Q: The target is the HTH LytTR-type domain-containing protein from Jiulongibacter sediminis.

Target sequence: MRNSNTLKNPEFRKRPFEMIHVGSRTELLPSEIVLISADISYSYIHLNDGRKLLVSTNIQKLQERLLGIKEMVRVHRSHMINVKYLKTFDEKRAALKNNLSCPISRRKKINLENALNN

Starting nanobody, numbered sequentially along the chain: QVKLEESGGGLVQAGRSLRLSCAASEHLFNAPSLGWFRQAPGKERESVAVIKRVGGRTSYADSVKGRFTISRDNAKKTLYLQMNSLKPEDTAVYYCAAILGLVDPEYSWGQGTQVTVSS

Computed backbone of the complex, before any changes:
Amino acid sequence: MRNSNTLKNPEFRKRPFEMIHVGSRTELLPSEIVLISADISYSYIHLNDGRKLLVSTNIQKLQERLLGIKEMVRVHRSHMINVKYLKTFDEKRAALKNNLSCPISRRKKINLENALNN
Amino acid sequence: QVKLEESGGGLVQAGRSLRLSCAASEHLFNAPSLGWFRQAPGKERESVAVIKRVGGRTSYADSVKGRFTISRDNAKKTLYLQMNSLKPEDTAVYYCAAILGLVDPEYSWGQGTQVTVSS
């Protein structure tokens, strides 16, 4: 029973197998994503290389596909961030790579704090 | 509008103590981590101590464990390094840093304060 921690597989955790579908036949590694912002029923995905994709998958579904990716955090009803690209934050906003920023809702601030406490 | 400013450096005899302070702007003080780094002449800058903003977990270089303590005062927006039992090999310029990001972080540095430990 002590071997349950051997399920981690360190080489596998280097992210080649964690691609997610984001719509429009596009797959991304979570490590490519800086910020997801909702636009009505669509989502914008801001990538670490500076590109901005518009996808038909809404932010709620993207969040569901990203379950288990500890660095991906819902911080606002309209925004999800990759904490690996978080530069700084206060009670109201997060500043991210590529001069991006987003609001942090009072209700979802705990999600960010939990992710950073890992 | 915003800098990290170290103070408290100086010349001190081996075996004695020194406390470094770093005044930080709110923006930089709110970084995910803050740290102290040092650079001796002719050497690369090295991590000395880091403190996480959330949860307050600390980490130390092996060479300073048990002798140095990093702490932060949120009301004063100040980072501290208490350096006890100083040794000549601790001689370096000490830098306060805001560590912006978790993976491939960007560093914001102070100007540094000289610590010289004489035998």

A: All structures and binding effects here are computed, not measured.

Q: The first variant combines V54→P in the binder's CDR2 with G101→P in CDR3. V54 rests against the target's E113, L116 and N117, and G101 shares a backbone hydrogen bond with L86. Does it hold on as well as before?

A: No, it is predicted to hold on far less well, with no reliable bound arrangement. Proline stiffens the backbone and cannot donate a hydrogen bond, so either swap could be responsible. The starting design remains the reference.

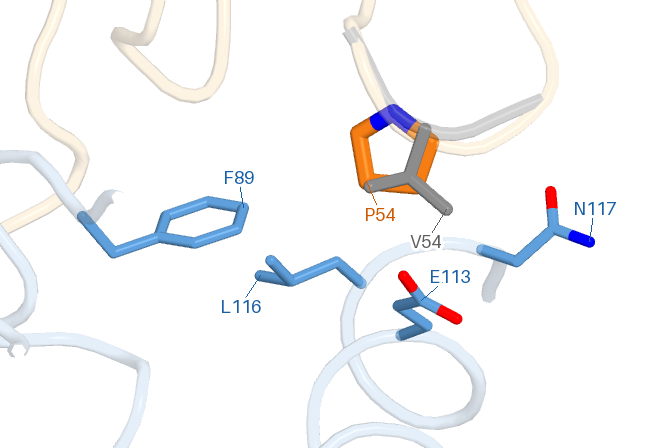
V54→P laid onto the earlier pose near target F89, E113, L116 and N117, with the old side chain gray, the new one orange and the target blue. In every panel, a dashed line is a polar contact in that particular model; some don't hold up in repeat predictions, and the text doesn't count them.

Q: Take L100→M with G101→L, both in CDR3. L100 lies against the target's K87, and G101 bonds to L86. Would this improve on the reference?

A: Yes, it is a predicted improvement and becomes the reference. M100 reaches K87 and T88, while L101 keeps the backbone bond and adds packing against Y85 and K87. In CDR1, the backbones of H27, N30 and A31 lose hydrogen bonds to T88, but N30 gains one with F89's backbone. The extra packing probably helps, though neither swap can be credited alone.

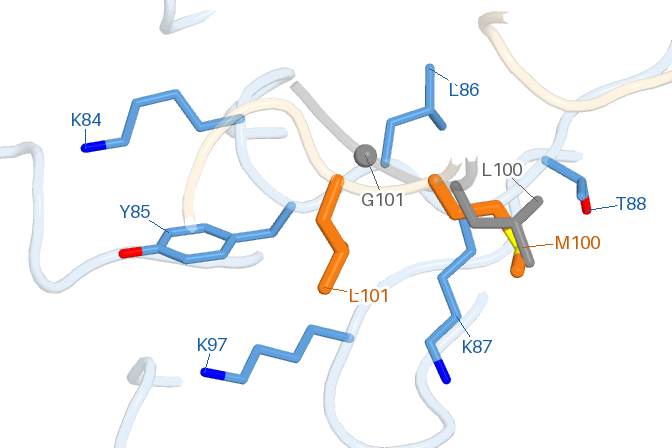
L100→M and G101→L beside target Y85, L86, K87 and T88.

Q: The binder's L102 touches V83 and K84 and pairs with K84's backbone. Does L102→Y sacrifice strength?

A: Yes, predicted strength falls, so leucine stays. Tyrosine retains both interactions with K84 but loses V83, suggesting that a flat ring fits this spot less well.

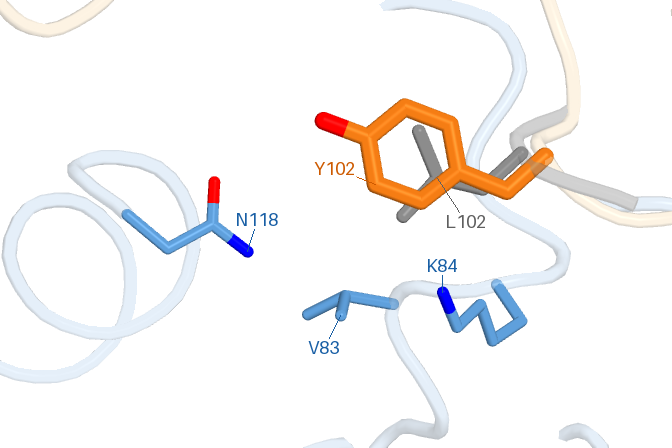
L102→Y near target V83 and K84.

Q: N30, in CDR1, leans on the target's F89 and bonds to its backbone. Does the N30→L variant hold on as well?

A: Yes, about as well in the model, and the reference is unchanged. Leucine trades F89 for packing against T88 and D90, while the binder's K52 gains a hydrogen bond to N118's backbone. The gains may offset the losses.

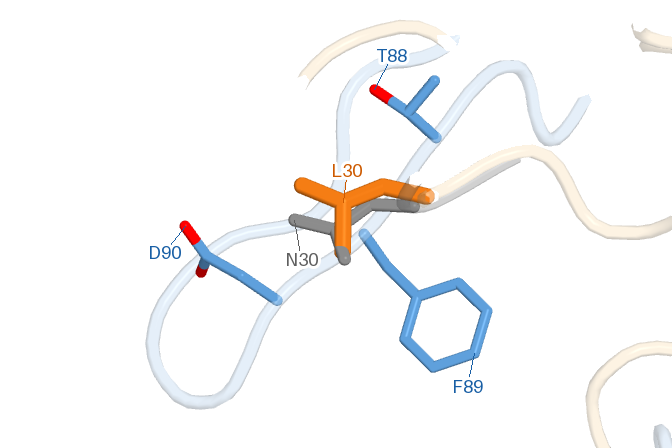
N30→L beside target T88, F89 and D90.

Q: CDR3's E106 forms a salt bridge with the target's K87. Would E106→W be an improvement?

A: No, it is a large predicted setback, with no dependable pose. Tryptophan removes the charge pairing and adds bulk, and either could hurt. E106 stays.

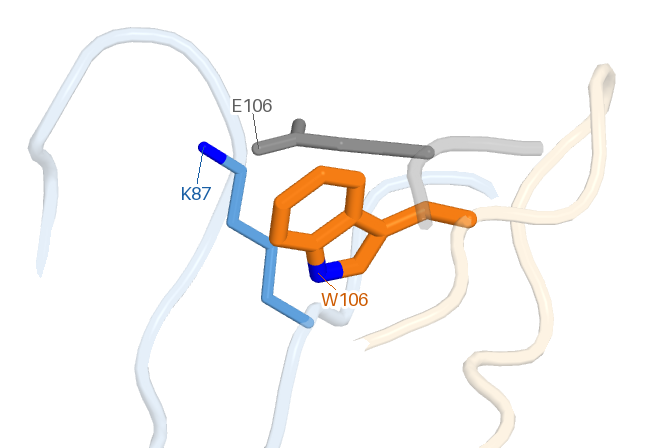
E106→W near target K87.

Q: The binder's M100 sits against K87 and T88. Does M100→Y cost binding strength?

A: Yes, a great deal is predicted to be lost, and the binder cannot be placed with confidence. Leucine and methionine both fit here, so a rigid ring may be too bulky. M100 stays.

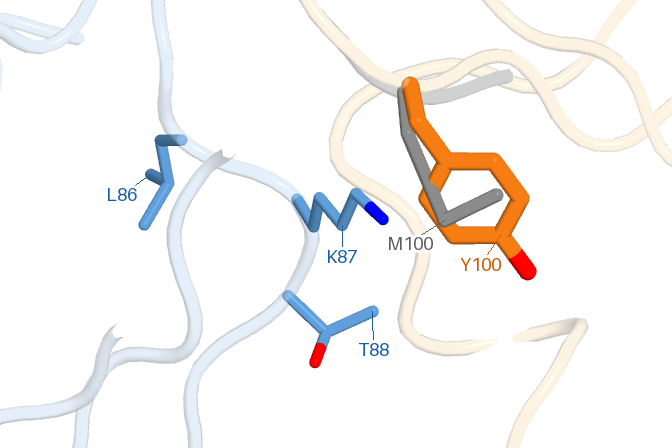
M100→Y near target L86, K87 and T88.

Q: L101 contacts the target's Y85 and K87 and bonds to L86's backbone. With L101→P, does the binder hold on as well?

A: No, its predicted hold is far weaker and its position uncertain, so L101 stays. Proline probably disrupts the backbone pairing that glycine and leucine both allow.

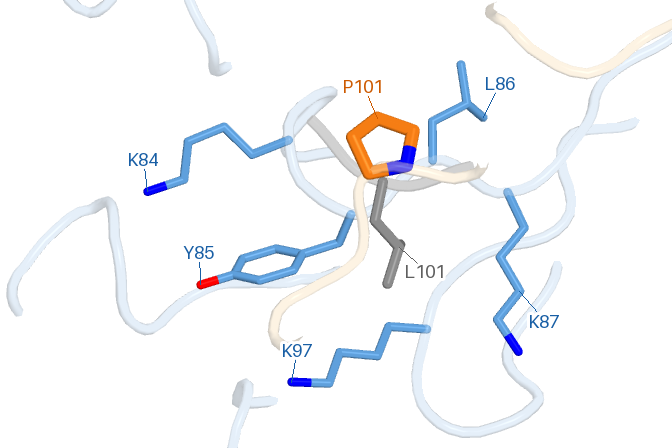
L101→P laid onto the earlier pose near target Y85, L86 and K87.

Q: Consider A31→N with L101→I. A31, in CDR1, only grazes K87 and T88, while L101 engages Y85, L86 and K87. Would this beat the reference?

A: No, the prediction is a large setback without a credible pose, and neither swap is kept. Asparagine might crowd position 31, or isoleucine's branch near the backbone might disturb pairing with L86. Their effects cannot be separated.

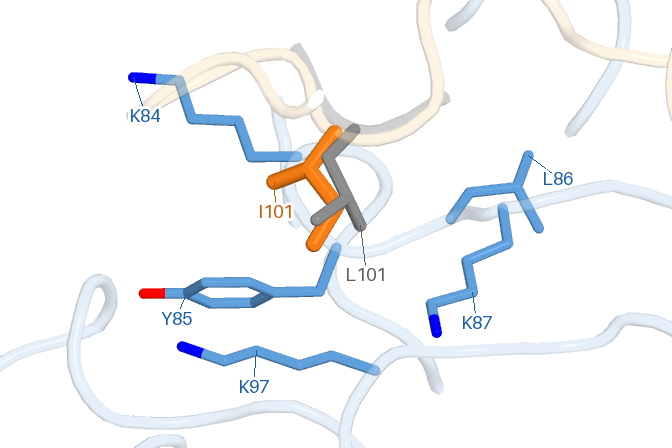
L101→I near target Y85, L86 and K87.

Q: P32, in CDR1, lightly brushes the target's L86 and K87. Does P32→Y sacrifice strength?

A: Yes, predicted strength drops sharply, and no convincing complex emerges. There may be too little room for tyrosine. The reference stands.

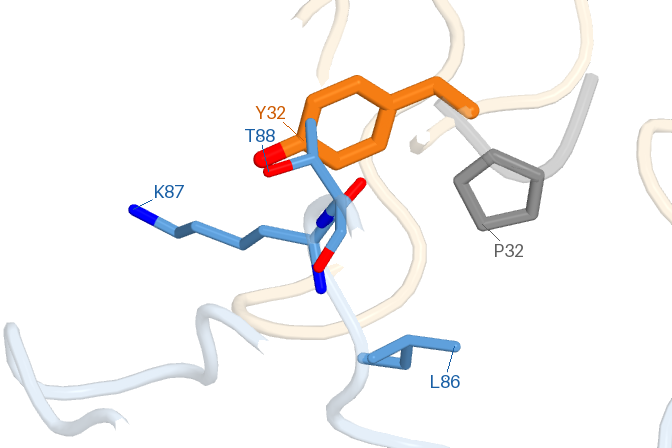
P32→Y laid onto the earlier pose near target L86, K87 and T88.

Q: And P32→F, at that same light contact with L86 and K87: does it hold on as well as the reference?

A: No, it too is predicted to hold on far less well, with no reliable placement, and is dropped. Phenylalanine lacks tyrosine's hydroxyl, so the ring itself is the likely obstacle.

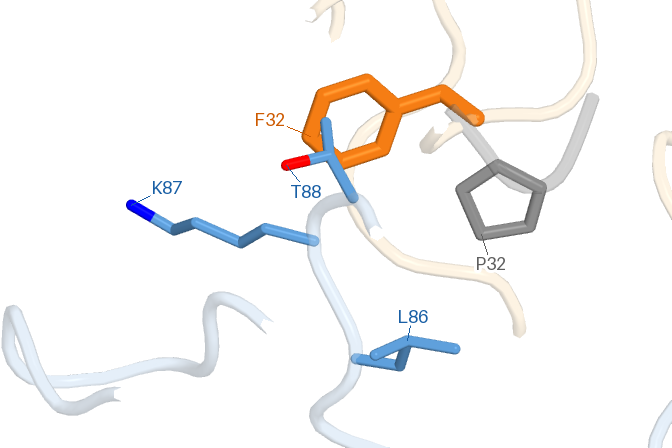
P32→F laid onto the earlier pose near target L86, K87 and T88.

Q: G55→N and R57→G come together in CDR2. G55 skims the target's N117, and R57 skims N118. Would the pair be an improvement?

A: No, it is a predicted setback and is not kept. N55 touches and hydrogen-bonds to N117, but V54 loses its contact there, and G57 makes no lasting contact. Displaced packing or a looser loop could be the cause.

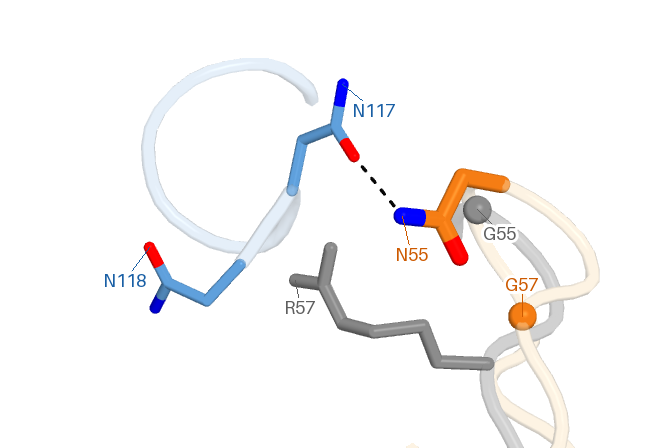
G55→N and R57→G near target N117 and N118.

Q: CDR2's R53 lies against the target's F89 and hydrogen-bonds to its backbone. Does R53→K give up strength?

A: No, predicted strength improves, making this the reference. Lysine keeps the packing without the hydrogen bond, and the binder's V54 now reaches F89 too. The slimmer side chain may let the loop settle closer.

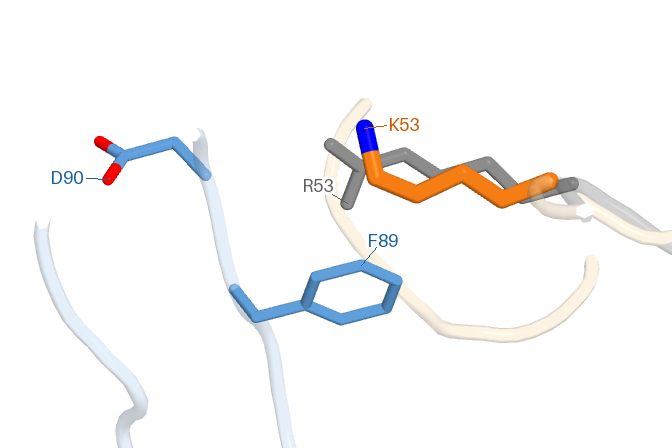
R53→K beside target F89 and D90.

Q: The binder's N30 has its packing and backbone bond with F89. Does the N30→D variant hold on as well?

A: No, it is predicted to hold on far less well, with no trustworthy pose. Since neutral leucine is tolerated, the likely trouble is a negative charge near the target's D90. N30 stays.

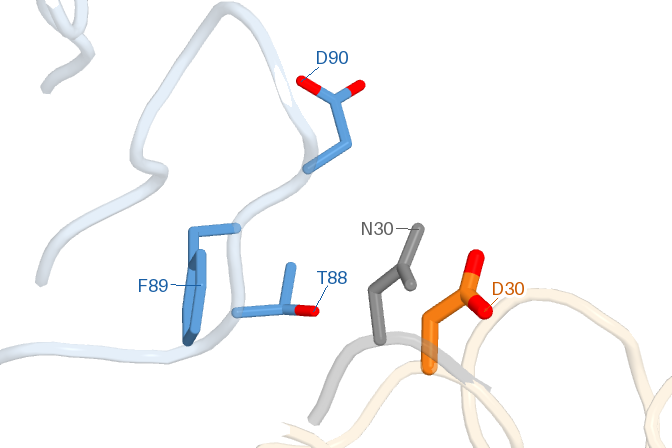
N30→D near target T88, F89 and D90.

Q: In the current reference, P32 rests against the target's L86. Would P32→I improve things?

A: Yes, it is a large predicted improvement and becomes the reference. Isoleucine keeps the L86 contact and adds a backbone hydrogen bond with K87. Elsewhere, the binder's K53 bonds to F89's backbone, M100 packs against T88, and L101 reaches K97. Replacing proline frees a backbone NH, and isoleucine apparently fits where aromatic rings do not.

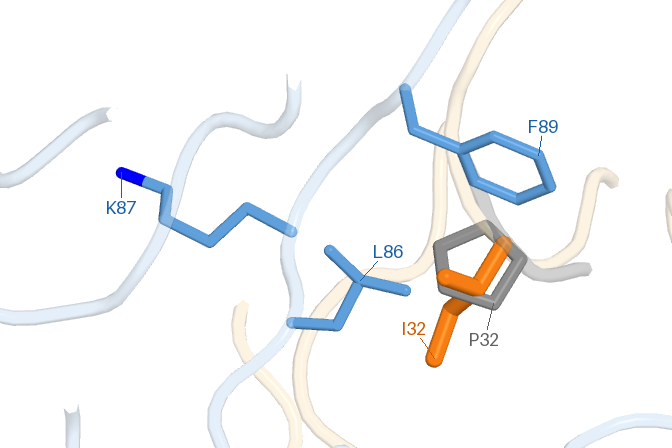
P32→I beside target L86, K87 and F89.

Q: The binder's R57 makes only glancing contact with N118. Does R57→Y sacrifice strength?

A: No, predicted strength is preserved, and the reference stays. Tyrosine makes no consistent target contact, suggesting that arginine contributes little there.

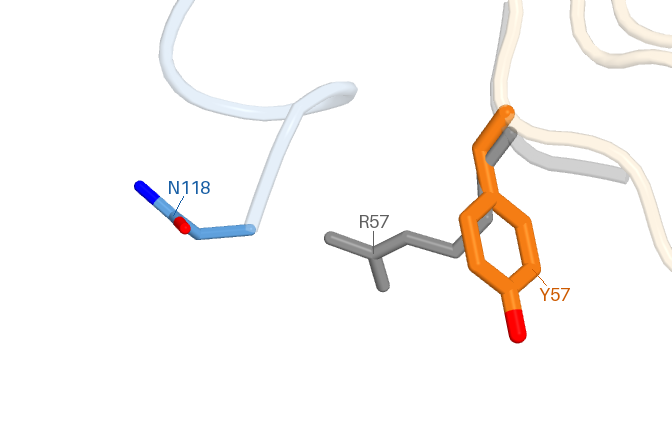
R57→Y near target N118.

Q: With R57→H replacing that same faint N118 contact, does the binder hold on as well?

A: Yes, about as well by prediction, leaving the reference unchanged. Histidine hydrogen-bonds to the target's N117, but a bond at the interface's edge may gain little over one with water.

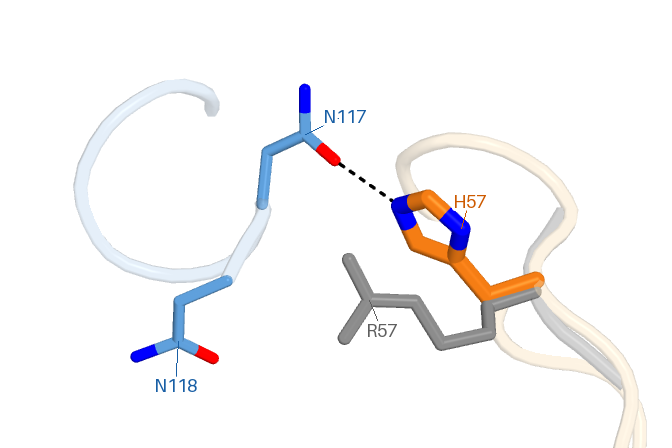
R57→H near target N117 and N118.

Q: G55, in CDR2, just brushes the target's N117. Would G55→S improve on the reference?

A: No, it is predicted to be a lateral change and is not kept. Serine settles against N117, and the binder's K52 bonds to N118's backbone. These peripheral contacts seem to add little.

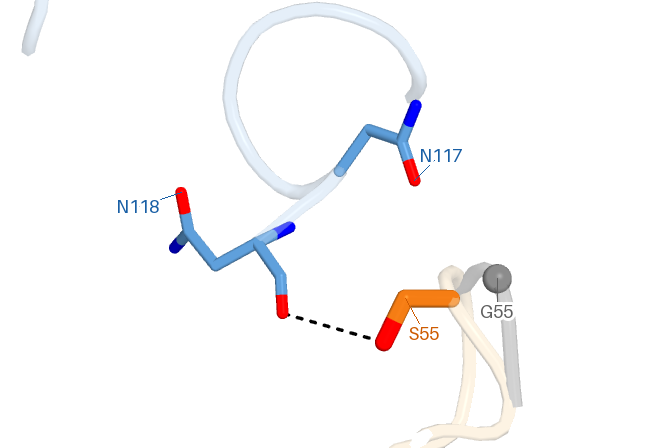
G55→S near target N117 and N118.

Q: Which design is best overall?

A: The one carrying P32→I, R53→K, L100→M and G101→L. It has a confidently modelled interface and is predicted to bind far better than the start.

Final sequence: QVKLEESGGGLVQAGRSLRLSCAASEHLFNAISLGWFRQAPGKERESVAVIKKVGGRTSYADSVKGRFTISRDNAKKTLYLQMNSLKPEDTAVYYCAAIMLLVDPEYSWGQGTQVTVSS

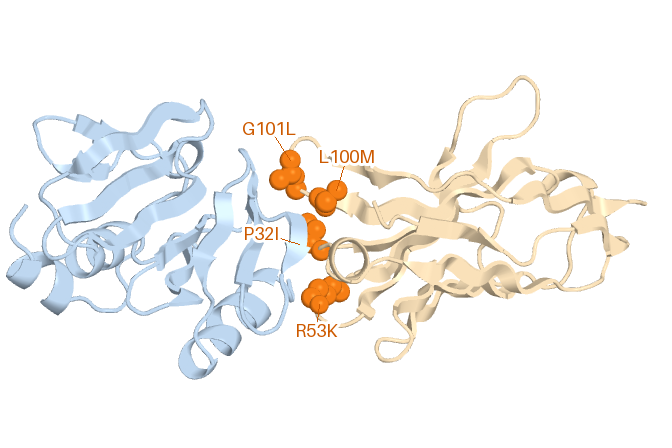
The final complex, with the target pale blue, the binder pale orange and the changed side chains as orange spheres.

Q: What does this target want from a binder?

A: The predictions favor backbone pairing along the target's K84 to F89, with binder L102 bonding to K84, L101 to L86, I32 to K87 and N30 to F89. Around those bonds they favor nonaromatic hydrophobic side chains: isoleucine at 32, methionine at 100, and leucine at 101 and 102. Lysine is preferred to arginine at 53, against F89, beside a V54 that also covers E113, L116 and N117. An acidic residue at 106 complements the target's K87.

The predictions argue against aromatic rings at binder positions 32, 100, 102 and 106, proline at 101, and a negative charge at 30. Positions 55 and 57 tolerate the single swaps tried, but extra contacts with N117 and N118 bring no clear predicted gain.